Design review of a minibinder against a Desulfoluna Nudix hydrolase domain

The starting design was a 72-residue minibinder that laid two helices against strands and loops of its target, a Nudix hydrolase domain from Desulfoluna.

Target sequence: MIISLNIAKAVITDGQNILMLMKEYDNGHTLYTLPGGRQKAGETLEEAVVREVHEEVAATVNVLGLLGVYEHSHPARKDPEITQHHVEFAFLCELNEPYDPVMGHTPDPHQVSVEWVSRQSLQKLTLHPEELEGFLKAFKLPDPPVYLGHIS

Starting binder sequence: MPSLKTLIKLMKRTAKKIKDQVEKIEKKGKATKEDLEVLEFLIGLLILLVRRAIERKEKIERKKSGGDSDED

Predicted starting complex, target first:
């Protein structure tokens, strides 16, 4: 069974570093991903990303625009017979105030830390999805790419 | 959409970061590709902030005039 979800993700960056979540799973695997999560009923995507950033990293952000849209699929963690298909909307988000990384009050289930990650060091990390490396290194302002297609 | 006050605050903060980055390059006596890419990002961000502020002003003006599109 395939379930499709709209996911709002935040790109928070000073041009050199990107704010990311580090997640650690029971088998010892670690992954880095952007803050964000599922759009809820009654929310716009911009509202979803602001809420998720507050929940996961305890920051207030201003949404400045869409950087890209990408899609990927993976088995649902709680029921591997269900395939989750994510349409992810990556927004450029600017911190409202100076911020030192900290866990939010409602972290993602496997979230262990919030970290500034150097754009130059992204290839040294396991990113989810792995194609995120290319996107985060390549996007340009003020006119970023919009649709990036299906990524594995 | 951020308020105009918030957008101006973000513009001021970004302009300071641009100045600081240019001063960093000057102090080093040479610009690396990375230094220039950071500067390019900050300039693009400032342009985006200005675009959002223009959009904000246009939206406010349309509401005051009742959104009449005949005024172009």
């Amino acid at each position: 069974m395939i379930i499709s979800l709209n996911i709002a993700k935040a790109v928070i960056t000073d041009g050199q570093n990107i704010l990311m979540l580090m997640k650690e799973y029971d088998n010892g695997h670690t992954l880095y991903t952007l803050p964000g999560g599922r759009q809820k009923a009654g929310e716009t995507l911009e509202e979803a990303v602001v809420r998720e950033v507050h929940e996961e990293v305890a920051a207030t952000v201003n949404v400045l625009g869409l950087l890209g849209v990408y899609e990927h699929s993976h088995p649902a963690r709680k029921d591997p017979e269900i395939t989750q298909h994510h349409v992810e909307f990556a927004f450029l988000c600017e911190l409202n105030e100076p911020y030192d990384p900290v866990m939010g009050h409602t972290p993602d289930p496997h979230q262990v830390s919030v970290e500034w990650v150097s754009r130059q060091s992204l290839q040294k990390l396991t990113l989810h999805p792995e194609e995120l490396e290319g996107f985060l290194k390549a996007f340009k302002l003020p006119d970023p790419p919009v649709y990036l297609g299906h990524i594995s | 959409m951020p308020s105009l006050k918030t957008l101006i605050k973000l513009m001021k903060r970004t302009a300071k970061k641009i100045k600081d980055q240019v001063e960093k390059i000057e102090k080093k006596g040479k610009a690396t590709k990375e230094d220039l890419e950071v500067l390019e990002f900050l300039i693009g961000l400032l342009i985006l902030l200005v675009r959002r502020a223009i959009e904000r002003k246009e939206k406010i003006e349309r509401k005051k005039s009742g959104g009449d599109s005949d005024e172009d």

The first helix made largely polar contacts around the target's Glu94 to Glu97. The second covered the target's Leu64, Phe139 and Leu141 and the loop from Thr13 to Gln16, with salt bridges to Lys140 and Asp143. Nothing was measured, and every structure and effect on binding here was computed. Throughout, substituted residues belong to the binder and their contact partners to the target.

The first step changed Lys9 to Ile, Glu34 to Lys, Leu49 to Arg and Arg51 to Val. The old residues had touched, respectively, Asn96 and Glu97, Gln16 and Gln120, Leu64, and Pro142 and Asp143. Predicted binding went down sharply, and no reliable pose emerged. Removing salt bridges while putting a charge beside the target's Leu64 may have been responsible.

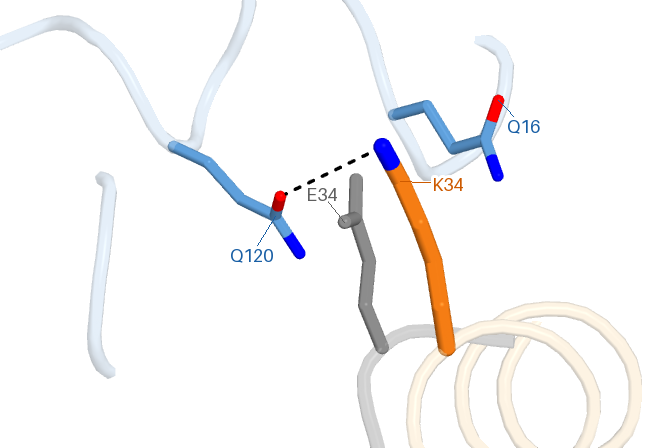
Glu34 to Lys near the target's Gln16 and Gln120, with the old side chain gray, the new one orange and target residues blue. In every panel, a dashed line is a polar contact in that particular model; the text goes by what most predictions agree on, which may be fewer bonds.

The next step changed Arg52, which hydrogen-bonded to the Leu64 backbone, to Thr. The variant was predicted to bind about as strongly as the running best and was not kept. Thr52 found no steady partner. The binder's Leu48 replaced Ile47 and Arg51 against the target's Pro142, and its Leu45 left Leu141. The backbone hydrogen bond was apparently dispensable.

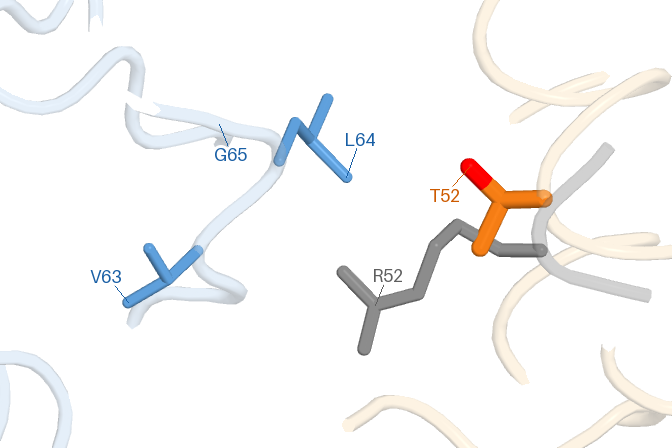
Arg52 to Thr beside the target's Val63, Leu64 and Gly65.

Pro2 to Ile, Arg13 to Val, Gly44 to Val and Leu48 to Glu came together. Pro2 had rested on Asn62, and Arg13 had bonded to Glu94 and the Leu95 backbone. Gly44 had grazed Leu141 and Pro142, and Leu48 had grazed Leu64, Leu92 and Pro142. The set severely impaired modelled binding, leaving no trustworthy pose. Losing Arg13's salt bridge and placing an acid among hydrophobic residues were both plausible causes.

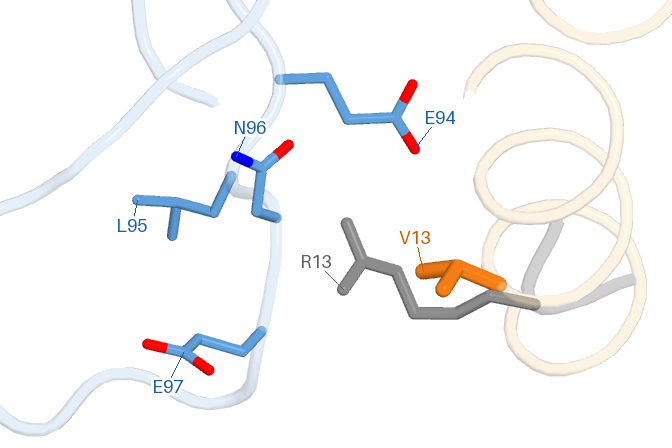
Arg13 to Val beside the target's Glu94, Leu95, Asn96 and Glu97.

Another step changed Arg13 to Asn, Leu45 to Arg and Arg51 to Asn. The arginines had formed salt bridges with Glu94 and Asp143, and Leu45 had lain against Leu141. The predicted hold was much looser, and the binder could not be placed with confidence. Asn cannot form a salt bridge, and Arg probably suited the greasy surface at position 45 poorly.

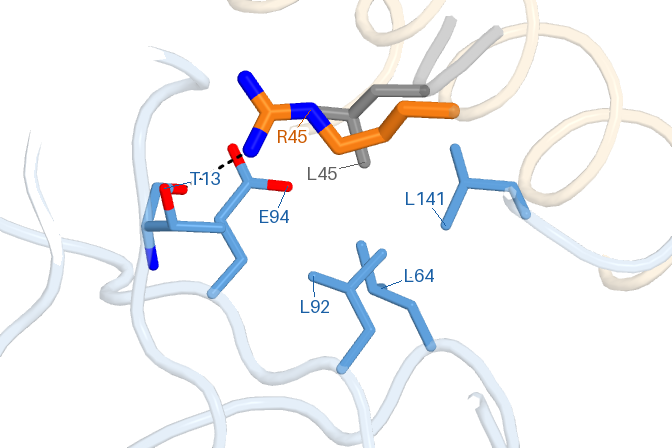
Leu45 to Arg near the target's Leu64, Leu92, Glu94 and Leu141.

Leu7 to Lys, Leu45 to Phe and Leu49 to Met replaced leucines that had, respectively, brushed Leu64, met Leu141 and pressed on Leu64. These substitutions were expected to make binding weaker. With no dependable pose, contacts could not explain why.

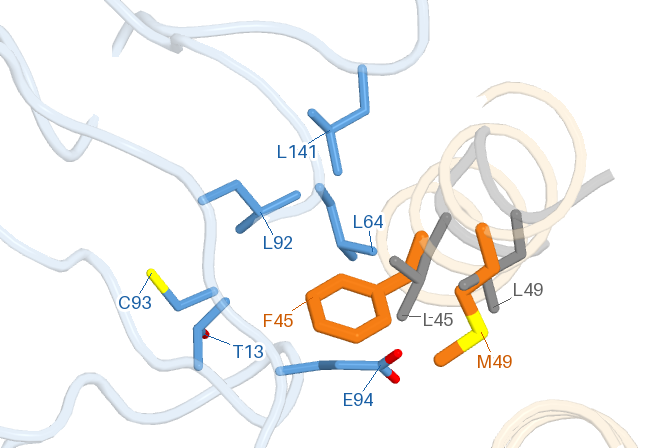
Leu45 to Phe and Leu49 to Met near the target's Leu64, Leu92 and Leu141.

Next came Lys9 to Asn, Leu45 to Tyr and Arg51 to Tyr. Lys9 and Arg51 had paired with Glu97 and Asp143, and Leu45 had touched Leu141. Relative to the running best, the variant greatly reduced predicted binding, and its placement was uncertain. Loss of positive charge facing an acidic surface may have contributed, as may the bulk of Tyr45.

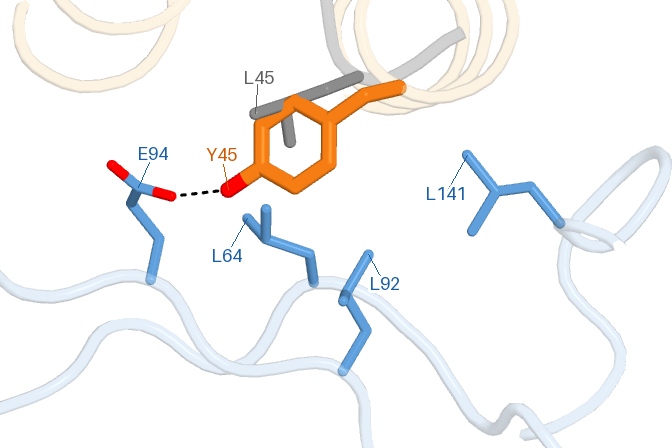
Leu45 to Tyr near the target's Leu64, Leu92, Glu94 and Leu141.

Val38 to Phe, Leu45 to Val and Arg52 to Met altered residues that had contacted Gln16, Leu141 and the Leu64 backbone, respectively. Computed binding went down. Phe38 covered Gly15 and Gln16, and Met52 leaned on Leu64, but Val45 only skimmed the surface. Packing on the target's Gln120 and Pro142 was also lost. Valine may have been too short, though the step did not isolate it.

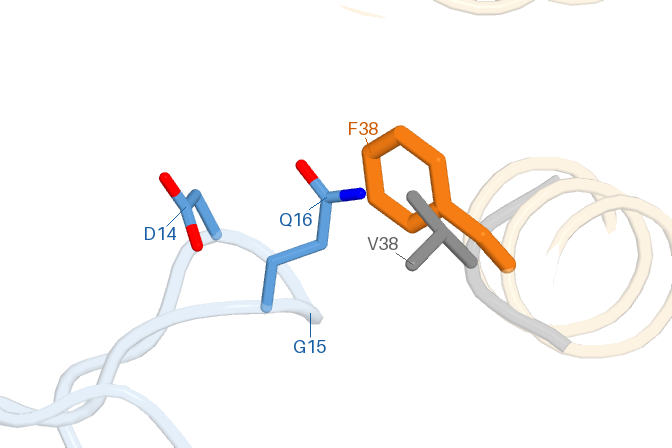
Val38 to Phe beside the target's Asp14, Gly15 and Gln16.

The following step made Leu10 to His, Glu34 to Asp, Leu45 to Trp and Arg52 to Asn. Leu10 had lain on Asn62 and Glu94, Glu34 on Gln16 and Gln120, Leu45 on Leu141, and Arg52 at the Leu64 backbone. The edited binder was predicted to bind less strongly. No credible pose was available to show which substitution mattered.

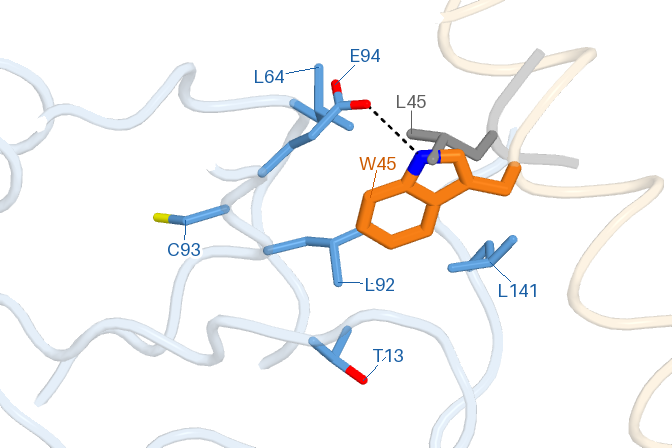
Leu45 to Trp near the target's Leu64, Leu92, Glu94 and Leu141.

Leu10 to Arg, Leu45 to Ser, Leu49 to Ile and Arg51 to Glu were then combined. The leucines had touched Asn62 and Glu94, Leu141, and Leu64, respectively, while Arg51 had paired with Asp143. Together the substitutions badly impaired predicted binding and gave no convincing pose. Ser45 offered little hydrophobic surface, and Glu51 may have repelled the target's Asp143.

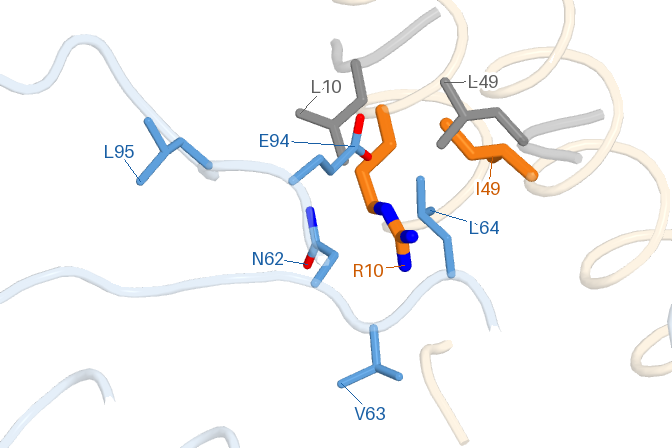
Leu10 to Arg and Leu49 to Ile near the target's Asn62, Leu64 and Glu94.

Thr6 to Tyr, Ile47 to Trp and Leu48 to Phe introduced aromatic rings. Thr6 had lightly touched Asn62 and Asn96, Ile47 had rested on Pro142, and Leu48 had grazed Leu64, Leu92 and Pro142. The modelled hold was looser. Tyr6 hydrogen-bonded to Asn62, Trp47 met Asp143, and Phe48 reached Leu64 and Leu141. However, the binder's Pro2 left Asn62 and its Lys9 let go of Asn96 and Glu97, suggesting that the new contacts came at the expense of the first helix's fit.

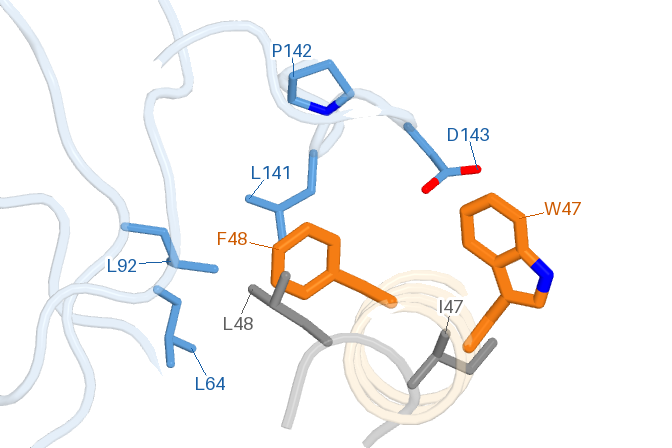
Leu48 to Phe and Ile47 to Trp near the target's Leu64, Leu141, Pro142 and Asp143.

Leu7 to Ile, Lys9 to Glu and Leu45 to Phe followed. Leu7 had brushed Leu64, Lys9 had bonded to Asn96 and Glu97, and Leu45 had met Leu141. Binding was expected to be weaker with this set. Neither Ile7 nor Glu9 held a steady contact, and Phe45 lay on Leu64, Leu92 and Glu94 instead of Leu141. The binder's Ile47 and Arg51 came off Pro142. Reversing the charge opposite the target's Glu97 was a likely contributor.

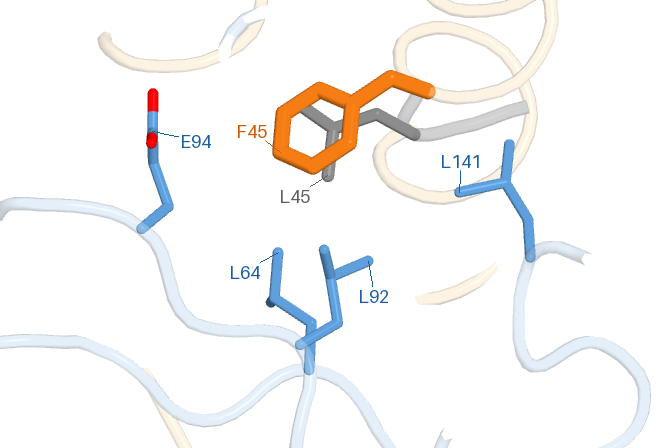
Leu45 to Phe among the target's Leu64, Leu92, Glu94 and Leu141.

Leu10, which sat against Asn62 and Glu94, was changed alone to Ser. This reduced predicted binding. Ser10 hydrogen-bonded to Glu94, but the binder's Pro2 and Lys9 lost their contacts. A new hydrogen bond apparently could not replace leucine's packing and its support of neighboring contacts.

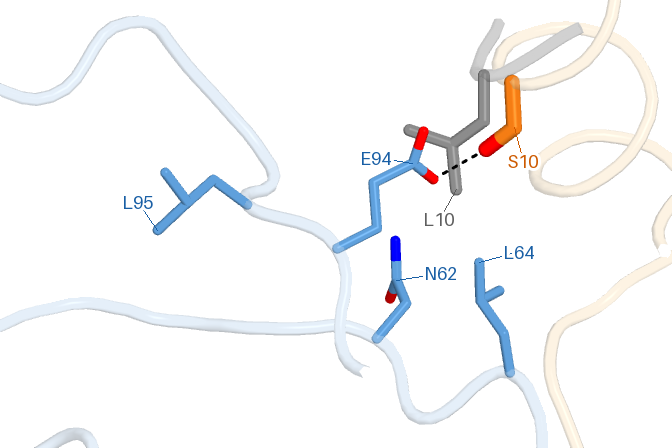
Leu10 to Ser near the target's Asn62, Leu64, Glu94 and Leu95.

The next step combined Leu10 to Phe, Lys17 to Arg, Phe41 to Met and Arg52 to Lys. Leu10 had touched Asn62 and Glu94, Lys17 had scarcely reached Glu94, and Arg52 had bonded to the Leu64 backbone. Phe41 had spanned Thr13 to Gly15, Phe139 and Leu141.

Predicted binding went up, and this variant became the running best. Phe10 extended its packing to Asn96, while Arg17 met Asp14 and formed a salt bridge with Glu94. Met41 retained Phe139 and Leu141, and Lys52 kept the backbone bond while also lying against Leu64. The binder's Val38 and Leu42 settled onto Gly15, and its Leu48 onto Pro142. Broader packing and another positive charge at Glu94 probably helped, but no substitution could be credited alone.

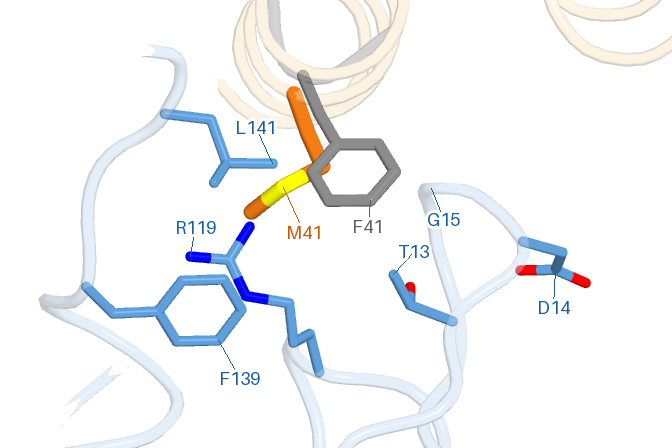
Phe41 to Met near the target's Thr13, Asp14, Gly15, Phe139 and Leu141.

Glu40 to Lys, Lys59 to Gln and Lys63 to Arg changed second-helix residues with no steady target contact in the running best, Glu40 having already lost its salt bridge to Lys140. The variant was predicted to bind more strongly, and all three were carried forward. The new residues had no steady partners either, so contacts did not explain the gain. A more positive binder may have suited this acidic site.

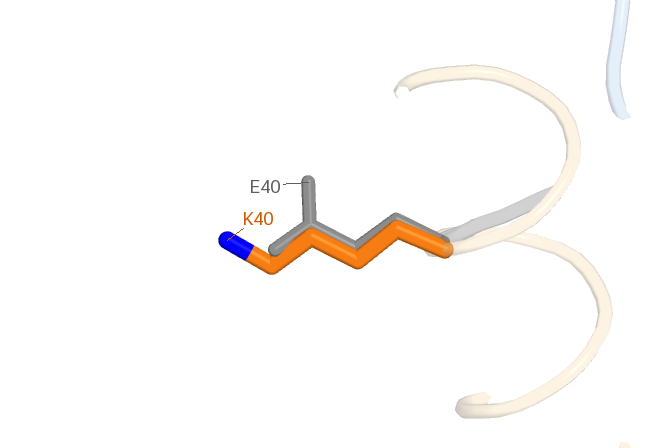
Glu40 to Lys, with no target residue close enough to be drawn.

Val22, a first-helix residue with no lasting target contact, was changed to Ile. The substitution improved modelled binding and was kept. Ile22 also stayed clear of the target, so any benefit was presumably indirect, perhaps through better packing within the binder.

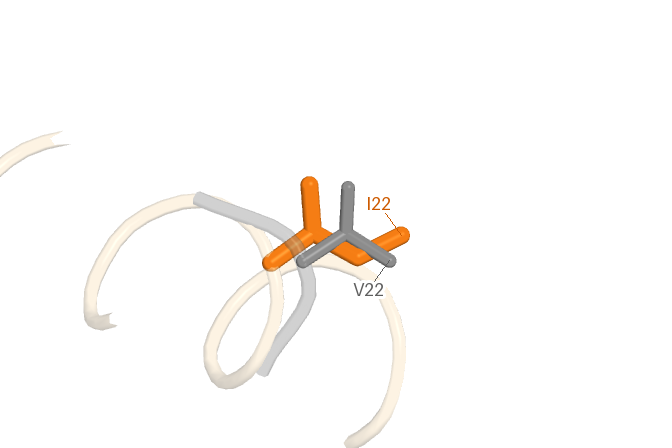
Val22 to Ile, with no target residue near enough to be shown.

Pro2 to Ala, Arg13 to Tyr and Leu45 to Ile were tried together. Pro2 had touched Asn62, Arg13 had bonded to Glu94 and the backbone of Leu95 and Asn96, and Leu45 had lain on Leu92 and Leu141. The computed hold was far looser. Ala2 hardly reached Asn62, Tyr13 lay along Leu95 to Pro98, and Ile45 shifted to Leu64 and Glu94. The binder's Lys9 also lost its bonds. The ring's packing probably could not replace the polar network of Arg13 and Lys9, though the other substitutions may have contributed.

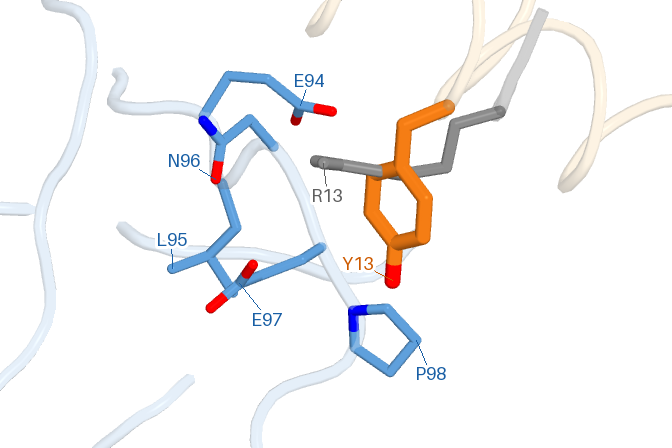
Arg13 to Tyr along the target's Glu94 to Pro98.

Phe10, which covered Asn62, Glu94, Leu95 and Asn96, was changed alone to Ser. Binding was expected to be weaker than in the running best. Ser10 hydrogen-bonded to Asn62 and Glu94, but the binder's Pro2 left Asn62 and its Lys9 lost its hydrogen bonds to Asn96. As before, polar bonds seemed a poor exchange for packing here.

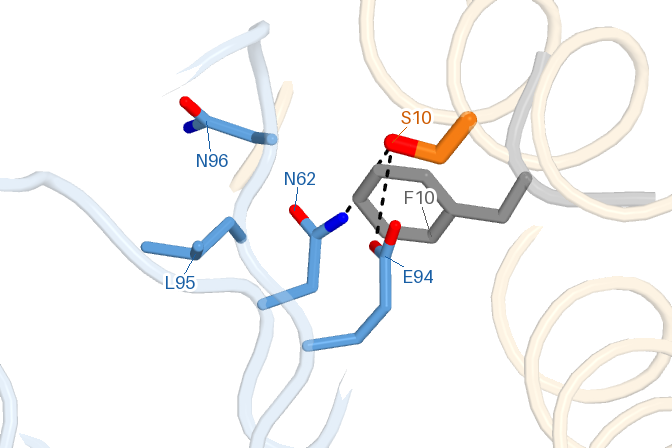
Phe10 to Ser near the target's Asn62, Glu94, Leu95 and Asn96.

Another step changed Phe10, on the same patch, to Ile. This greatly reduced predicted binding. Ile10 touched only Glu94 and Asn96, and the binder's Lys9 and Arg13 lost their hydrogen bonds to Asn96. Because Ile fared worse than Ser, size and hydrophobicity alone were no explanation. Its branching near the backbone may have fitted poorly, and it lacked serine's compensating hydrogen bonds.

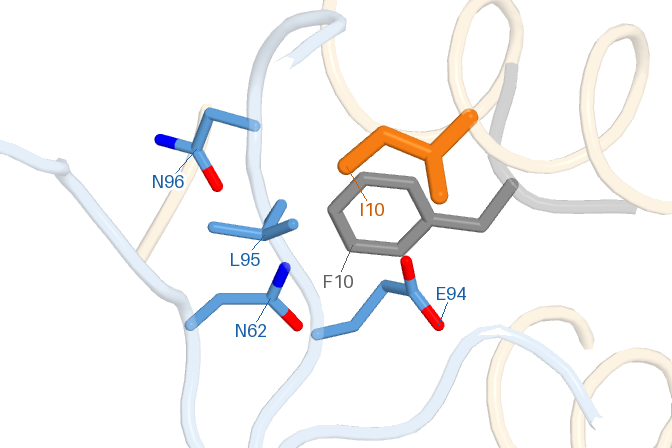
Phe10 to Ile near the target's Asn62, Glu94, Leu95 and Asn96.

The best design overall carried Leu10 to Phe, Lys17 to Arg, Val22 to Ile, Glu40 to Lys, Phe41 to Met, Arg52 to Lys, Lys59 to Gln and Lys63 to Arg. It was predicted to bind far better than the start, with a confidently modelled interface.

Final binder sequence: MPSLKTLIKFMKRTAKRIKDQIEKIEKKGKATKEDLEVLKMLIGLLILLVRKAIERKEQIERRKSGGDSDED

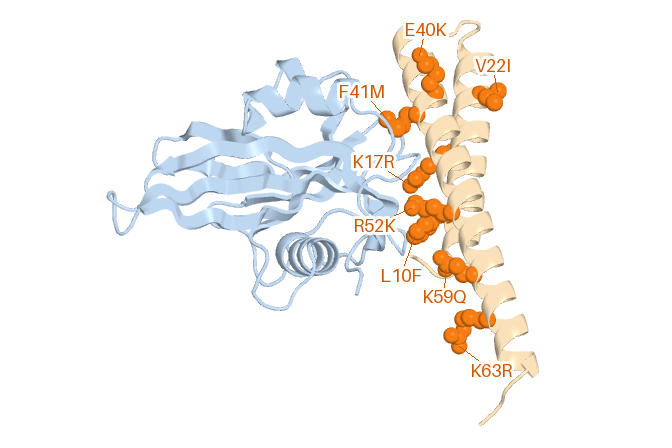
The final complex, with the target pale blue, the binder pale orange and side chains that differ from the start as orange spheres.

On the first helix, the predictions favored Phe at binder position 10, spread across the target's Asn62 and Glu94 to Asn96, and disfavored Ser and Ile there. Around it they favored long, positive side chains, with Lys9 facing the target's Glu97 and Arg13 and Arg17 facing Glu94. Setbacks often coincided with loss of Lys9's bonds.

On the second helix, they favored moderately sized hydrophobic residues: Val38 and Leu42 on the target's Gly15, Met41 on Phe139 and Leu141, Leu45 on Leu92 and Leu141, Leu48 on Pro142, and Leu49 on Leu64. The binder's Arg51 paired with Asp143, while position 52 was more forgiving. Every variant that replaced Lys9, Arg13, Leu45 or Arg51 fared worse, though always with other substitutions present. The predictions argued against stripping those positive charges, putting charge on the hydrophobic patch, or adding rings that cost existing contacts, and they showed that positions away from the interface could also matter.